Editing a minibinder against MerD

A lone tyrosine, set on a strand among threonines and near a group of arginines, was the most distinctive residue of the site. It belonged to the target, the HTH-type transcriptional regulator MerD from a gammaproteobacterium. Every structure and every effect on binding described here came from computation, and none was measured.

The target's sequence was: MKAYTISRLARDAGVSVHIVRDYELRGLFRPCKCTTNGYRIYDKPCLQRLRFILAGKEAGLSLGELECLCKAMDDSDTEHFQRSVTRIRELLAQKIGLQRKFGRQLSALLPHVSRA

The starting design, a helical minibinder of 78 residues, was: MTYEEYAKLDHGPEFDEQFIDVIMDEFRKNGYSPKDENYKEQAKKAFDQLMDELGIDDELEMIFYFKKFIKAIEEARQ

Here is the predicted structure of the unmutated complex.
Amino acid sequence: MKAYTISRLARDAGVSVHIVRDYELRGLFRPCKCTTNGYRIYDKPCLQRLRFILAGKEAGLSLGELECLCKAMDDSDTEHFQRSVTRIRELLAQKIGLQRKFGRQLSALLPHVSRA
Amino acid sequence: MTYEEYAKLDHGPEFDEQFIDVIMDEFRKNGYSPKDENYKEQAKKAFDQLMDELGIDDELEMIFYFKKFIKAIEEARQ
């Protein structure tokens, strides 16, 4: 199995090591294992999870929203997880609506754009 | 990427120090000492064994940590 140091994980995910450490401390993901002196070893599932978290952040979710989702992902309670996913989808739909509304306002600033 | 470019990246020095301690512990557990005359051969053997056990195979990363490991052994020889 391929192992990752924090530096390799950060590089492959396109973020700083400080972001990786911050997200780990928040409980968004955790290392595959730790040595007795606390050195962290990561794996491919860690990279996949970190990319998922970063995609949510780029989509406009807050870290608090992502923390709740990640906690639900780690629980064995399927119904709680399904509710969390539904809530996130609703939040994203609201953000899309706001973005589309502003896009229409910008278009309205352009006289004669669609002149036939 | 060149090794020089790789070495300038922010690797998180506190994490590097922790990893070197793990490698040094493995070195000593194999019965090796920094003061042995053949310490470089012993270091390569212990390092390669540990990297294989951990599953770490990135060439730039292995060069980077091996250099830091050798530096730590040489400081311990003082």

That tyrosine, the target's Y39, lay against the binder's second helix. Elsewhere the target offered its first few residues, the small hydroxyl side chains of T5 and S7, and the positive charges of R8, R11 and R21. Each trial edited the binder and was compared with the best design so far, which we will call the template.

We begin with G55->A, in a binder loop where the glycine's backbone made a hydrogen bond to the backbone of the target's A3. The edit was predicted to impair binding. The variant could not be placed reliably on the target, and since alanine can make the same backbone bond, the contacts offered no explanation.

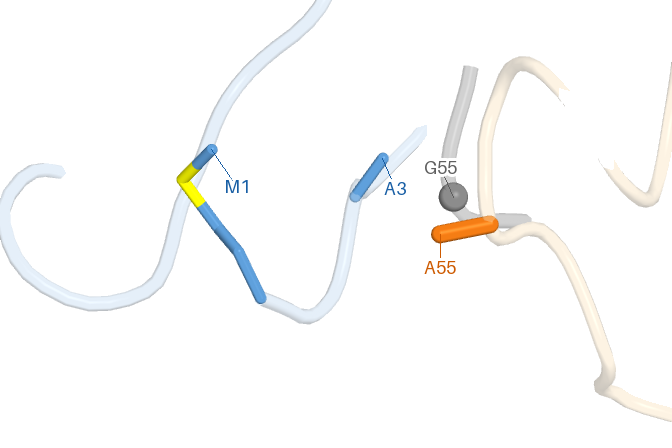
G55->A near the target's M1 and A3, with the old side chain in gray, the new one in orange and target residues in blue. These views use one predicted model apiece and draw its polar contacts as dashes; only those that persist from model to model count as bonds in the text.

The second trial paired V22->Q with I56->Y. The valine, on the second helix, rested against the target's T35, and the isoleucine, in a loop, against its A3. Together the edits were computed to be strongly unfavorable, and no dependable complex emerged. Glutamine may have been too polar, or tyrosine too bulky, for these small nonpolar contacts.

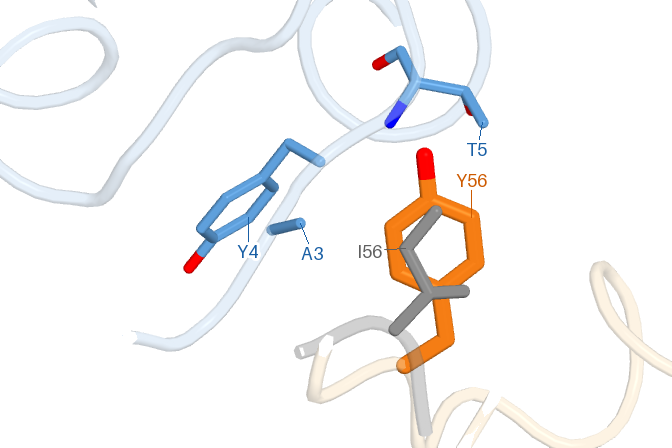
I56->Y beside the target's A3, Y4 and T5.

Next came Y65->H, on the fourth helix, where the tyrosine only grazed the target's T5 and S7. Binding was predicted to be greatly impaired. The binder's position became uncertain, which suggested that the longer ring and its hydroxyl mattered more than their light contact implied.

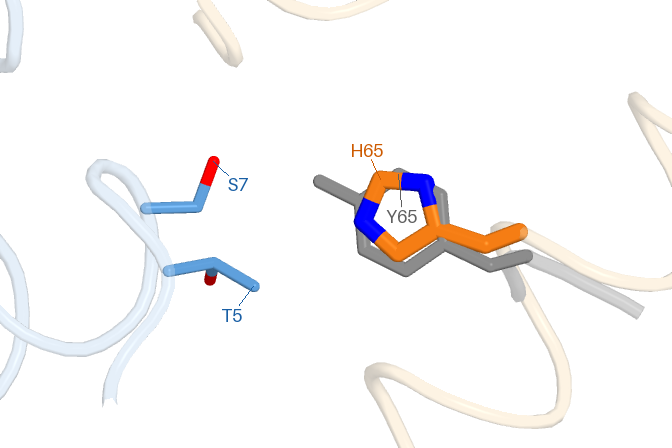
Y65->H with the target's T5 and S7.

The fourth trial, V22->L, changed the valine lying against the target's T35. This was predicted to improve binding, and it became the template. Leucine reached the target's N37 as well as T35, so a longer nonpolar side chain probably filled the space better. The binder's Q18 gained a hydrogen bond to the backbone of N37, and its L54 and E61 met the target's I41 and R8 respectively, although its I56 slipped away from A3.

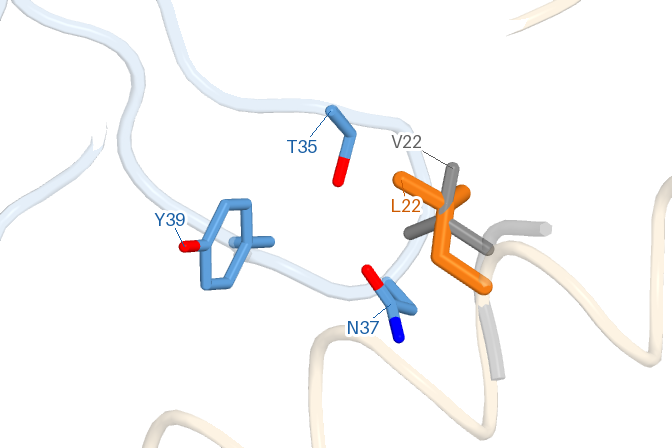
V22->L alongside the target's T35, N37 and Y39.

Y6->A and L54->I were then made together. The tyrosine, on the first helix, leaned on the target's R11, and the leucine, on the third, touched its I41. The pair was computed to be highly unfavorable and left no trustworthy binding arrangement. Losing the ring could have uncovered the arginine, while isoleucine's early branching suits helices less well. Either might have been responsible.

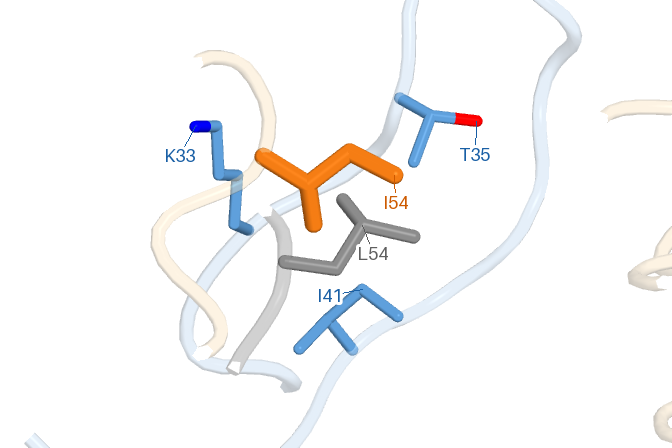
L54->I near the target's K33, T35 and I41.

The sixth trial shortened an acid on the fourth helix, E61->D. The glutamate had hydrogen-bonded to the target's T5 and lain against both T5 and R8. The edit was predicted to improve binding greatly, and it was carried forward. Aspartate kept its hold on T5 but no longer touched R8. The binder's Y65 now hydrogen-bonded to the target's S7 and its I56 returned to A3, while its L54 left I41. Making the same bond with a shorter, less flexible side chain plausibly let the helix sit more snugly.

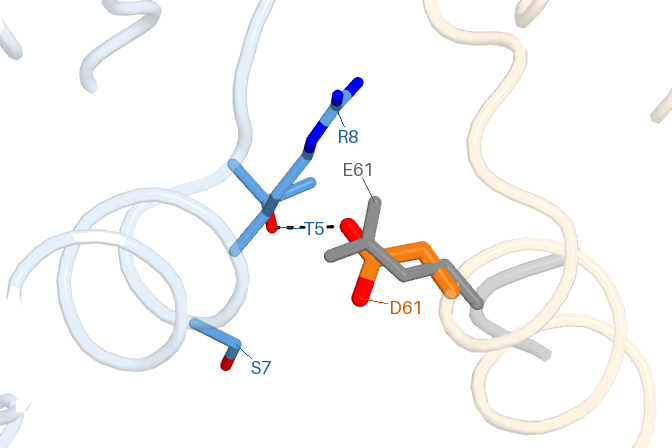
E61->D with the target's T5, S7 and R8.

After that, D10->N was combined with G55->V. Both were loop positions, the aspartate hydrogen-bonding to the target's H18 and the glycine to the backbone of its A3. The computed effect was very unfavorable, with no settled placement of the binder. The lost charge could have weakened the histidine contact, or branched valine could have strained its loop.

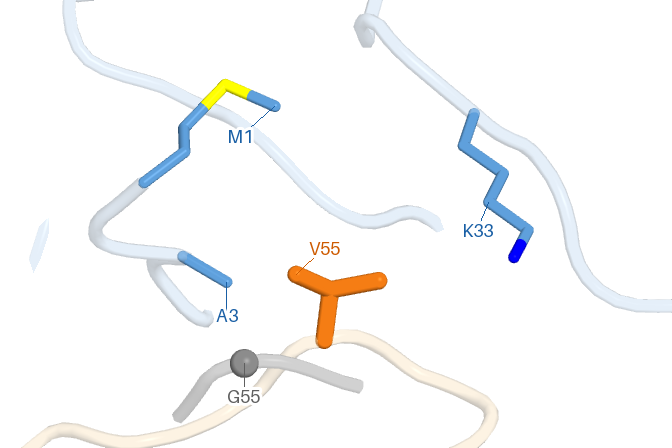
G55->V among the target's M1, A3 and K33.

The eighth trial repeated G55->A on the current template, where glycine still held the backbone of the target's A3. Predicted binding was essentially unchanged, and the template stayed. Alanine preserved the backbone bond, and the binder's D57 recovered a salt bridge to the target's K2 that the starting design had made. A methyl group evidently could fit, so its effect seemed to depend on the rest of the binder.

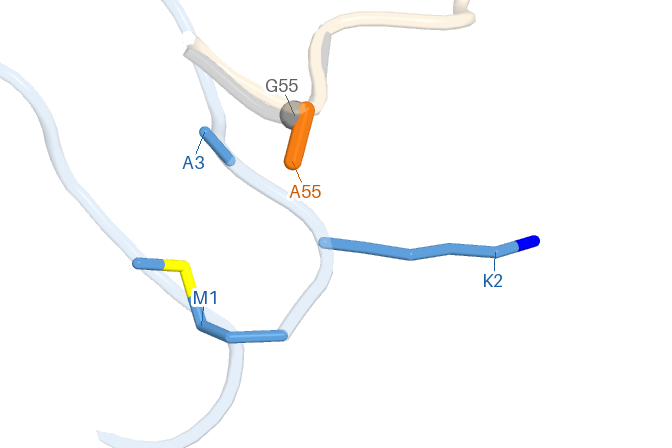
G55->A beside the target's M1, K2 and A3.

F15->D and F19->M replaced two rings on the second helix. The first had covered the target's I6, V17 and R21, and the second its Y39. These edits were predicted to impair binding. Aspartate formed salt bridges with the target's R21 and R40 and touched I6 and Y39, but gave up V17. Methionine stayed on Y39, joined by the binder's L22, while the binder's I56 lost A3 and its Y65 lost the bond to S7. The new charge pairs apparently did not repay those losses, though neither edit was tested alone.

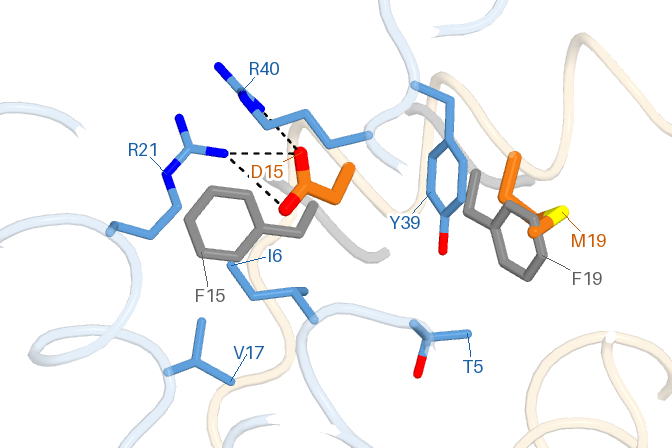
F15->D and F19->M with the target's T5, I6, V17, R21, Y39 and R40.

The tenth trial, on the same helix, made E14->K and Q18->L. The glutamate merely brushed the target's H18, while the glutamine lay against its Y39 and hydrogen-bonded with its N37. The combination was computed to be strongly unfavorable. Lysine found no lasting partner. Leucine kept the Y39 contact and the bond made by its own backbone, but lost the one to the backbone of N37. That missing amide, or a positive charge brought near an arginine-rich surface, could account for the result.

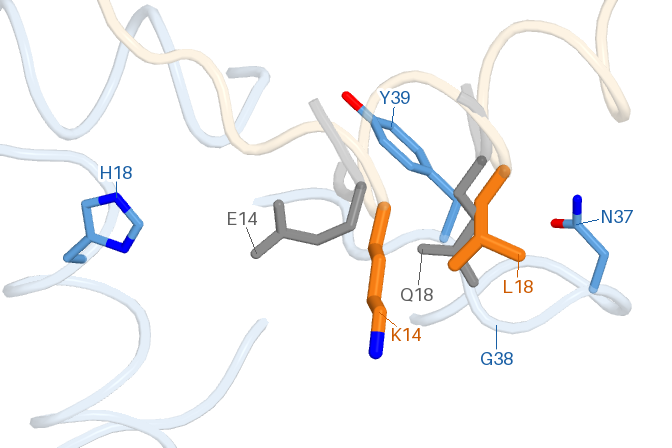
Q18->L and E14->K with the target's H18, N37, G38 and Y39.

Then came D58->E, lengthening a loop aspartate that lay against the target's R8 and formed salt bridges with R8 and R11. Although the charge was the same, the edit was predicted to impair binding severely. Glutamate held R8 but lost R11, the binder's D61 let go of T5, and its Y65 no longer bonded to S7. The extra methylene probably pushed this stretch of the binder out of alignment.

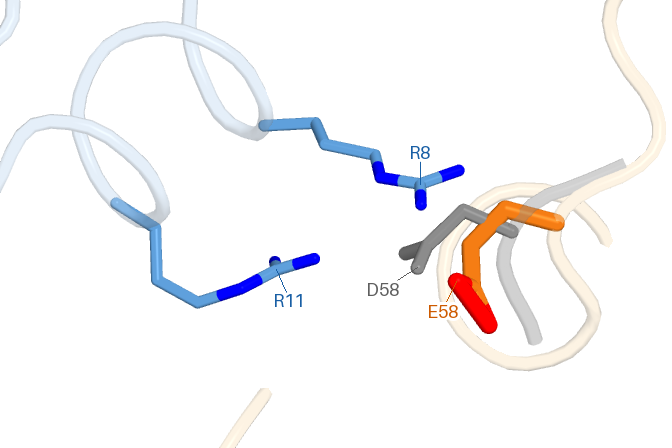
D58->E facing the target's R8 and R11.

In the twelfth trial, D16->S accompanied L22->Q on the second helix. The aspartate had only skimmed the target's S7, whereas the leucine sat against its T35 and N37. A large impairment of binding was predicted, and no reliable complex formed. Glutamine at position 22 had again been part of a poor result, consistent with a nonpolar preference, but both times it had come with another edit.

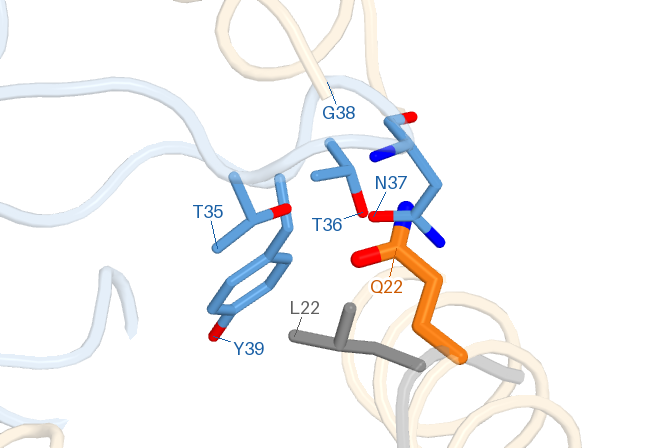
L22->Q, overlaid on the earlier design's pose, with the target's T35, T36, N37, G38 and Y39.

D16->T was next tried with G55->A, replacing the aspartate at the fringe of the target's S7 and the glycine bonded to its A3. This pair was computed to be favorable and became the template. Threonine made no persistent target contact, and alanine kept the backbone bond. The binder's D57 paired with the target's K2, and its Y65 settled against T5 and S7. Since alanine alone had been neutral on the same template, the gain likely involved threonine, acting indirectly or together with alanine.

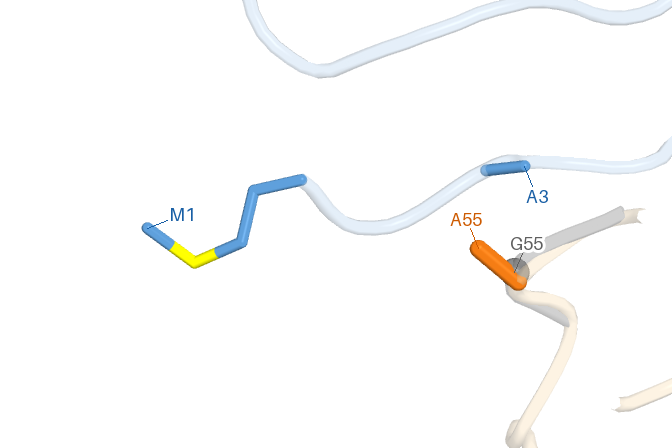
G55->A next to the target's M1 and A3.

The fourteenth trial, G12->E, altered a loop glycine that came only lightly against the target's V17 and H18. It was predicted to impair binding greatly. Yet glutamate touched the target's I6 and V17 and formed salt bridges with R21 and R40. The binder's F15 shifted from V17 toward T5 and Y39, its M1 lost the target's R11, and its Y6 lost S7. Making room for a side chain seemed to disturb more than the new contacts were worth.

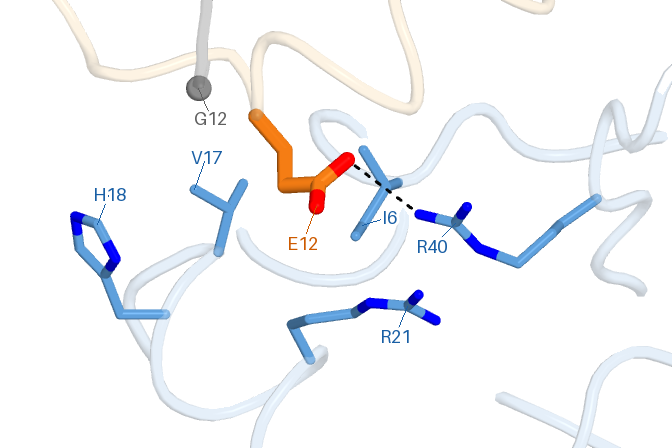
G12->E among the target's I6, V17, H18, R21 and R40.

D58->K then reversed the charge of the loop residue that bridged the target's R8 and R11. The edit was computed to be highly unfavorable. The binder had no well-defined position, most likely because lysine removed the salt bridges and faced the arginines with a repelling charge.

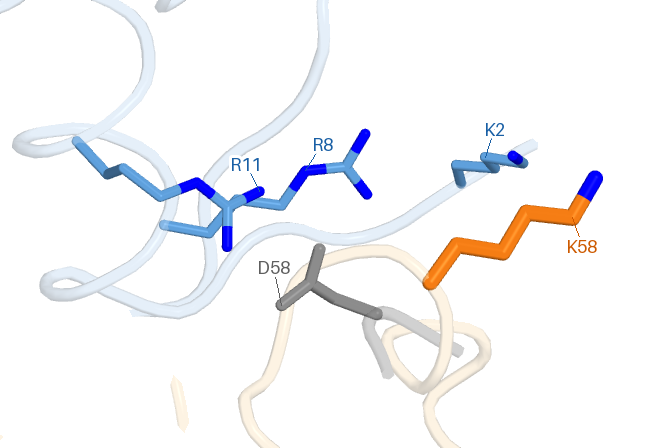
D58->K, overlaid on the earlier design's pose, with the target's K2, R8 and R11.

The sixteenth trial made Y65->L, where the tyrosine now lay against the target's T5 and S7 and hydrogen-bonded to S7. Predicted binding was badly impaired. Leucine kept no regular contact with the target, the binder's Y6 and H11 loosened from S7, and its F15 left V17, although its E14 gained a salt bridge to R21. Like histidine before it, leucine probably lacked the reach and hydroxyl that this spot called for.

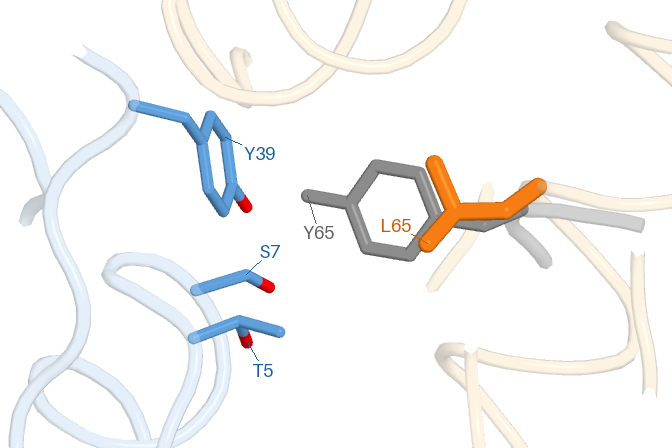
Y65->L near the target's T5, S7 and Y39.

With H11->E, the change fell on a loop histidine that touched and hydrogen-bonded to the target's S7. This was computed to be very unfavorable, and the complex could not be modelled with confidence. Glutamate can accept a hydrogen bond, but it lacks histidine's flat ring and ordinarily cannot donate one, and either difference might have mattered.

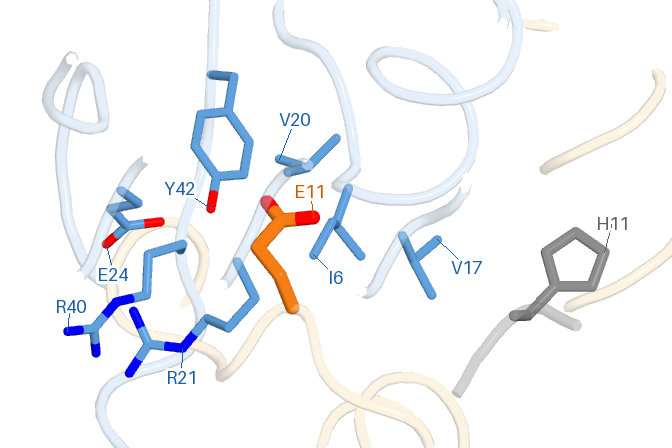
H11->E, overlaid on the earlier design's pose, with the target's I6, V17, V20, R21, E24, R40 and Y42.

The eighteenth trial combined D58->E and D61->Q, replacing the aspartates that held the target's R8 and R11 and its T5, respectively. The pair was predicted to impair binding greatly, and no credible placement was found. Glutamate at position 58 had already fared poorly alone, so glutamine's own share could not be judged.

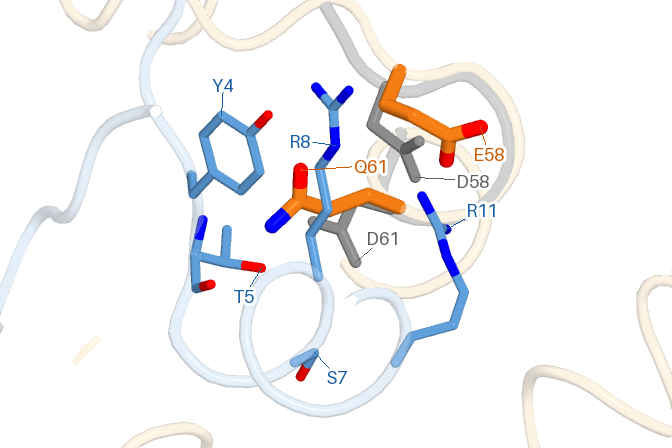
D61->Q and D58->E, overlaid on the earlier design's pose, with the target's Y4, T5, S7, R8 and R11.

M1->N was then paired with I56->F. The binder's opening methionine lay against the target's R11, and its loop isoleucine against A3 and T5. The computed outcome was strongly unfavorable, leaving the binder's position unresolved. As with tyrosine earlier, a ring at position 56 may have been too large, though the loss of methionine's nonpolar contact could also have been the cause.

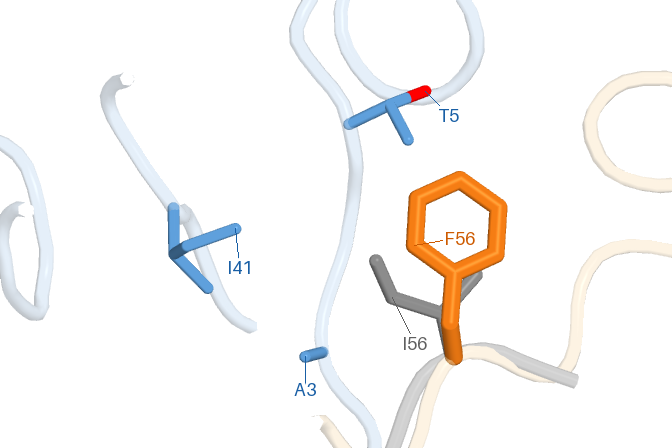
I56->F with the target's A3, T5 and I41.

The best design overall was therefore the one from the thirteenth trial, carrying D16->T, V22->L, G55->A and E61->D. It was predicted to improve binding greatly over the start, and its interface was modelled with confidence.

Its sequence was: MTYEEYAKLDHGPEFTEQFIDLIMDEFRKNGYSPKDENYKEQAKKAFDQLMDELAIDDELDMIFYFKKFIKAIEEARQ

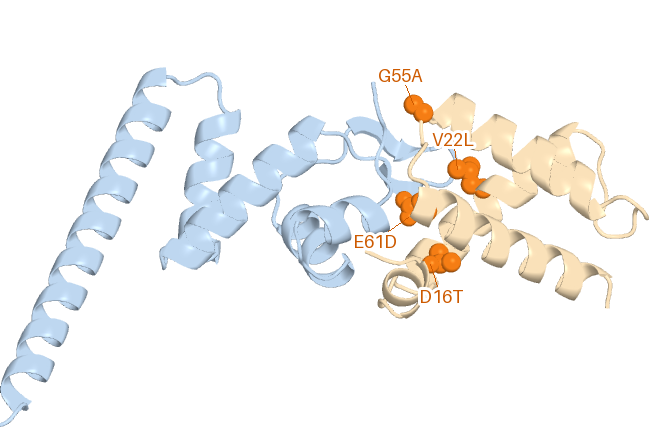
The whole final complex, with the target in pale blue, the binder in pale orange and side chains that differ from the start as orange spheres.

So what did this target want? Above all, the predictions favored short acids, with the binder's D58 spanning the target's R8 and R11 and its D61 bonded to T5. Glutamate did much less well at both positions. Around the target's S7 they favored the binder's H11 and Y65, rings able to hydrogen-bond, and against T35 and N37 they preferred leucine to valine at binder position 22.

Less certainly, because the edits came in pairs, the predictions favored keeping the binder's F15 over the target's I6 and V17, its F19 and Q18 along Y39, its M1 and Y6 against R11, and its D10 at H18. Beside the target's A3, they favored a small residue at binder position 55 and isoleucine over a ring at 56, while threonine at 16 seemed to help indirectly.

The predictions argued against a positive charge facing the target's R8 and R11, and against replacing the binder's G12 with glutamate. Salt bridges to the target's R21 and R40 were easy to make, but the variants that added them lost other contacts and were predicted to bind less well. Close fit appeared to count for more than extra charge pairs.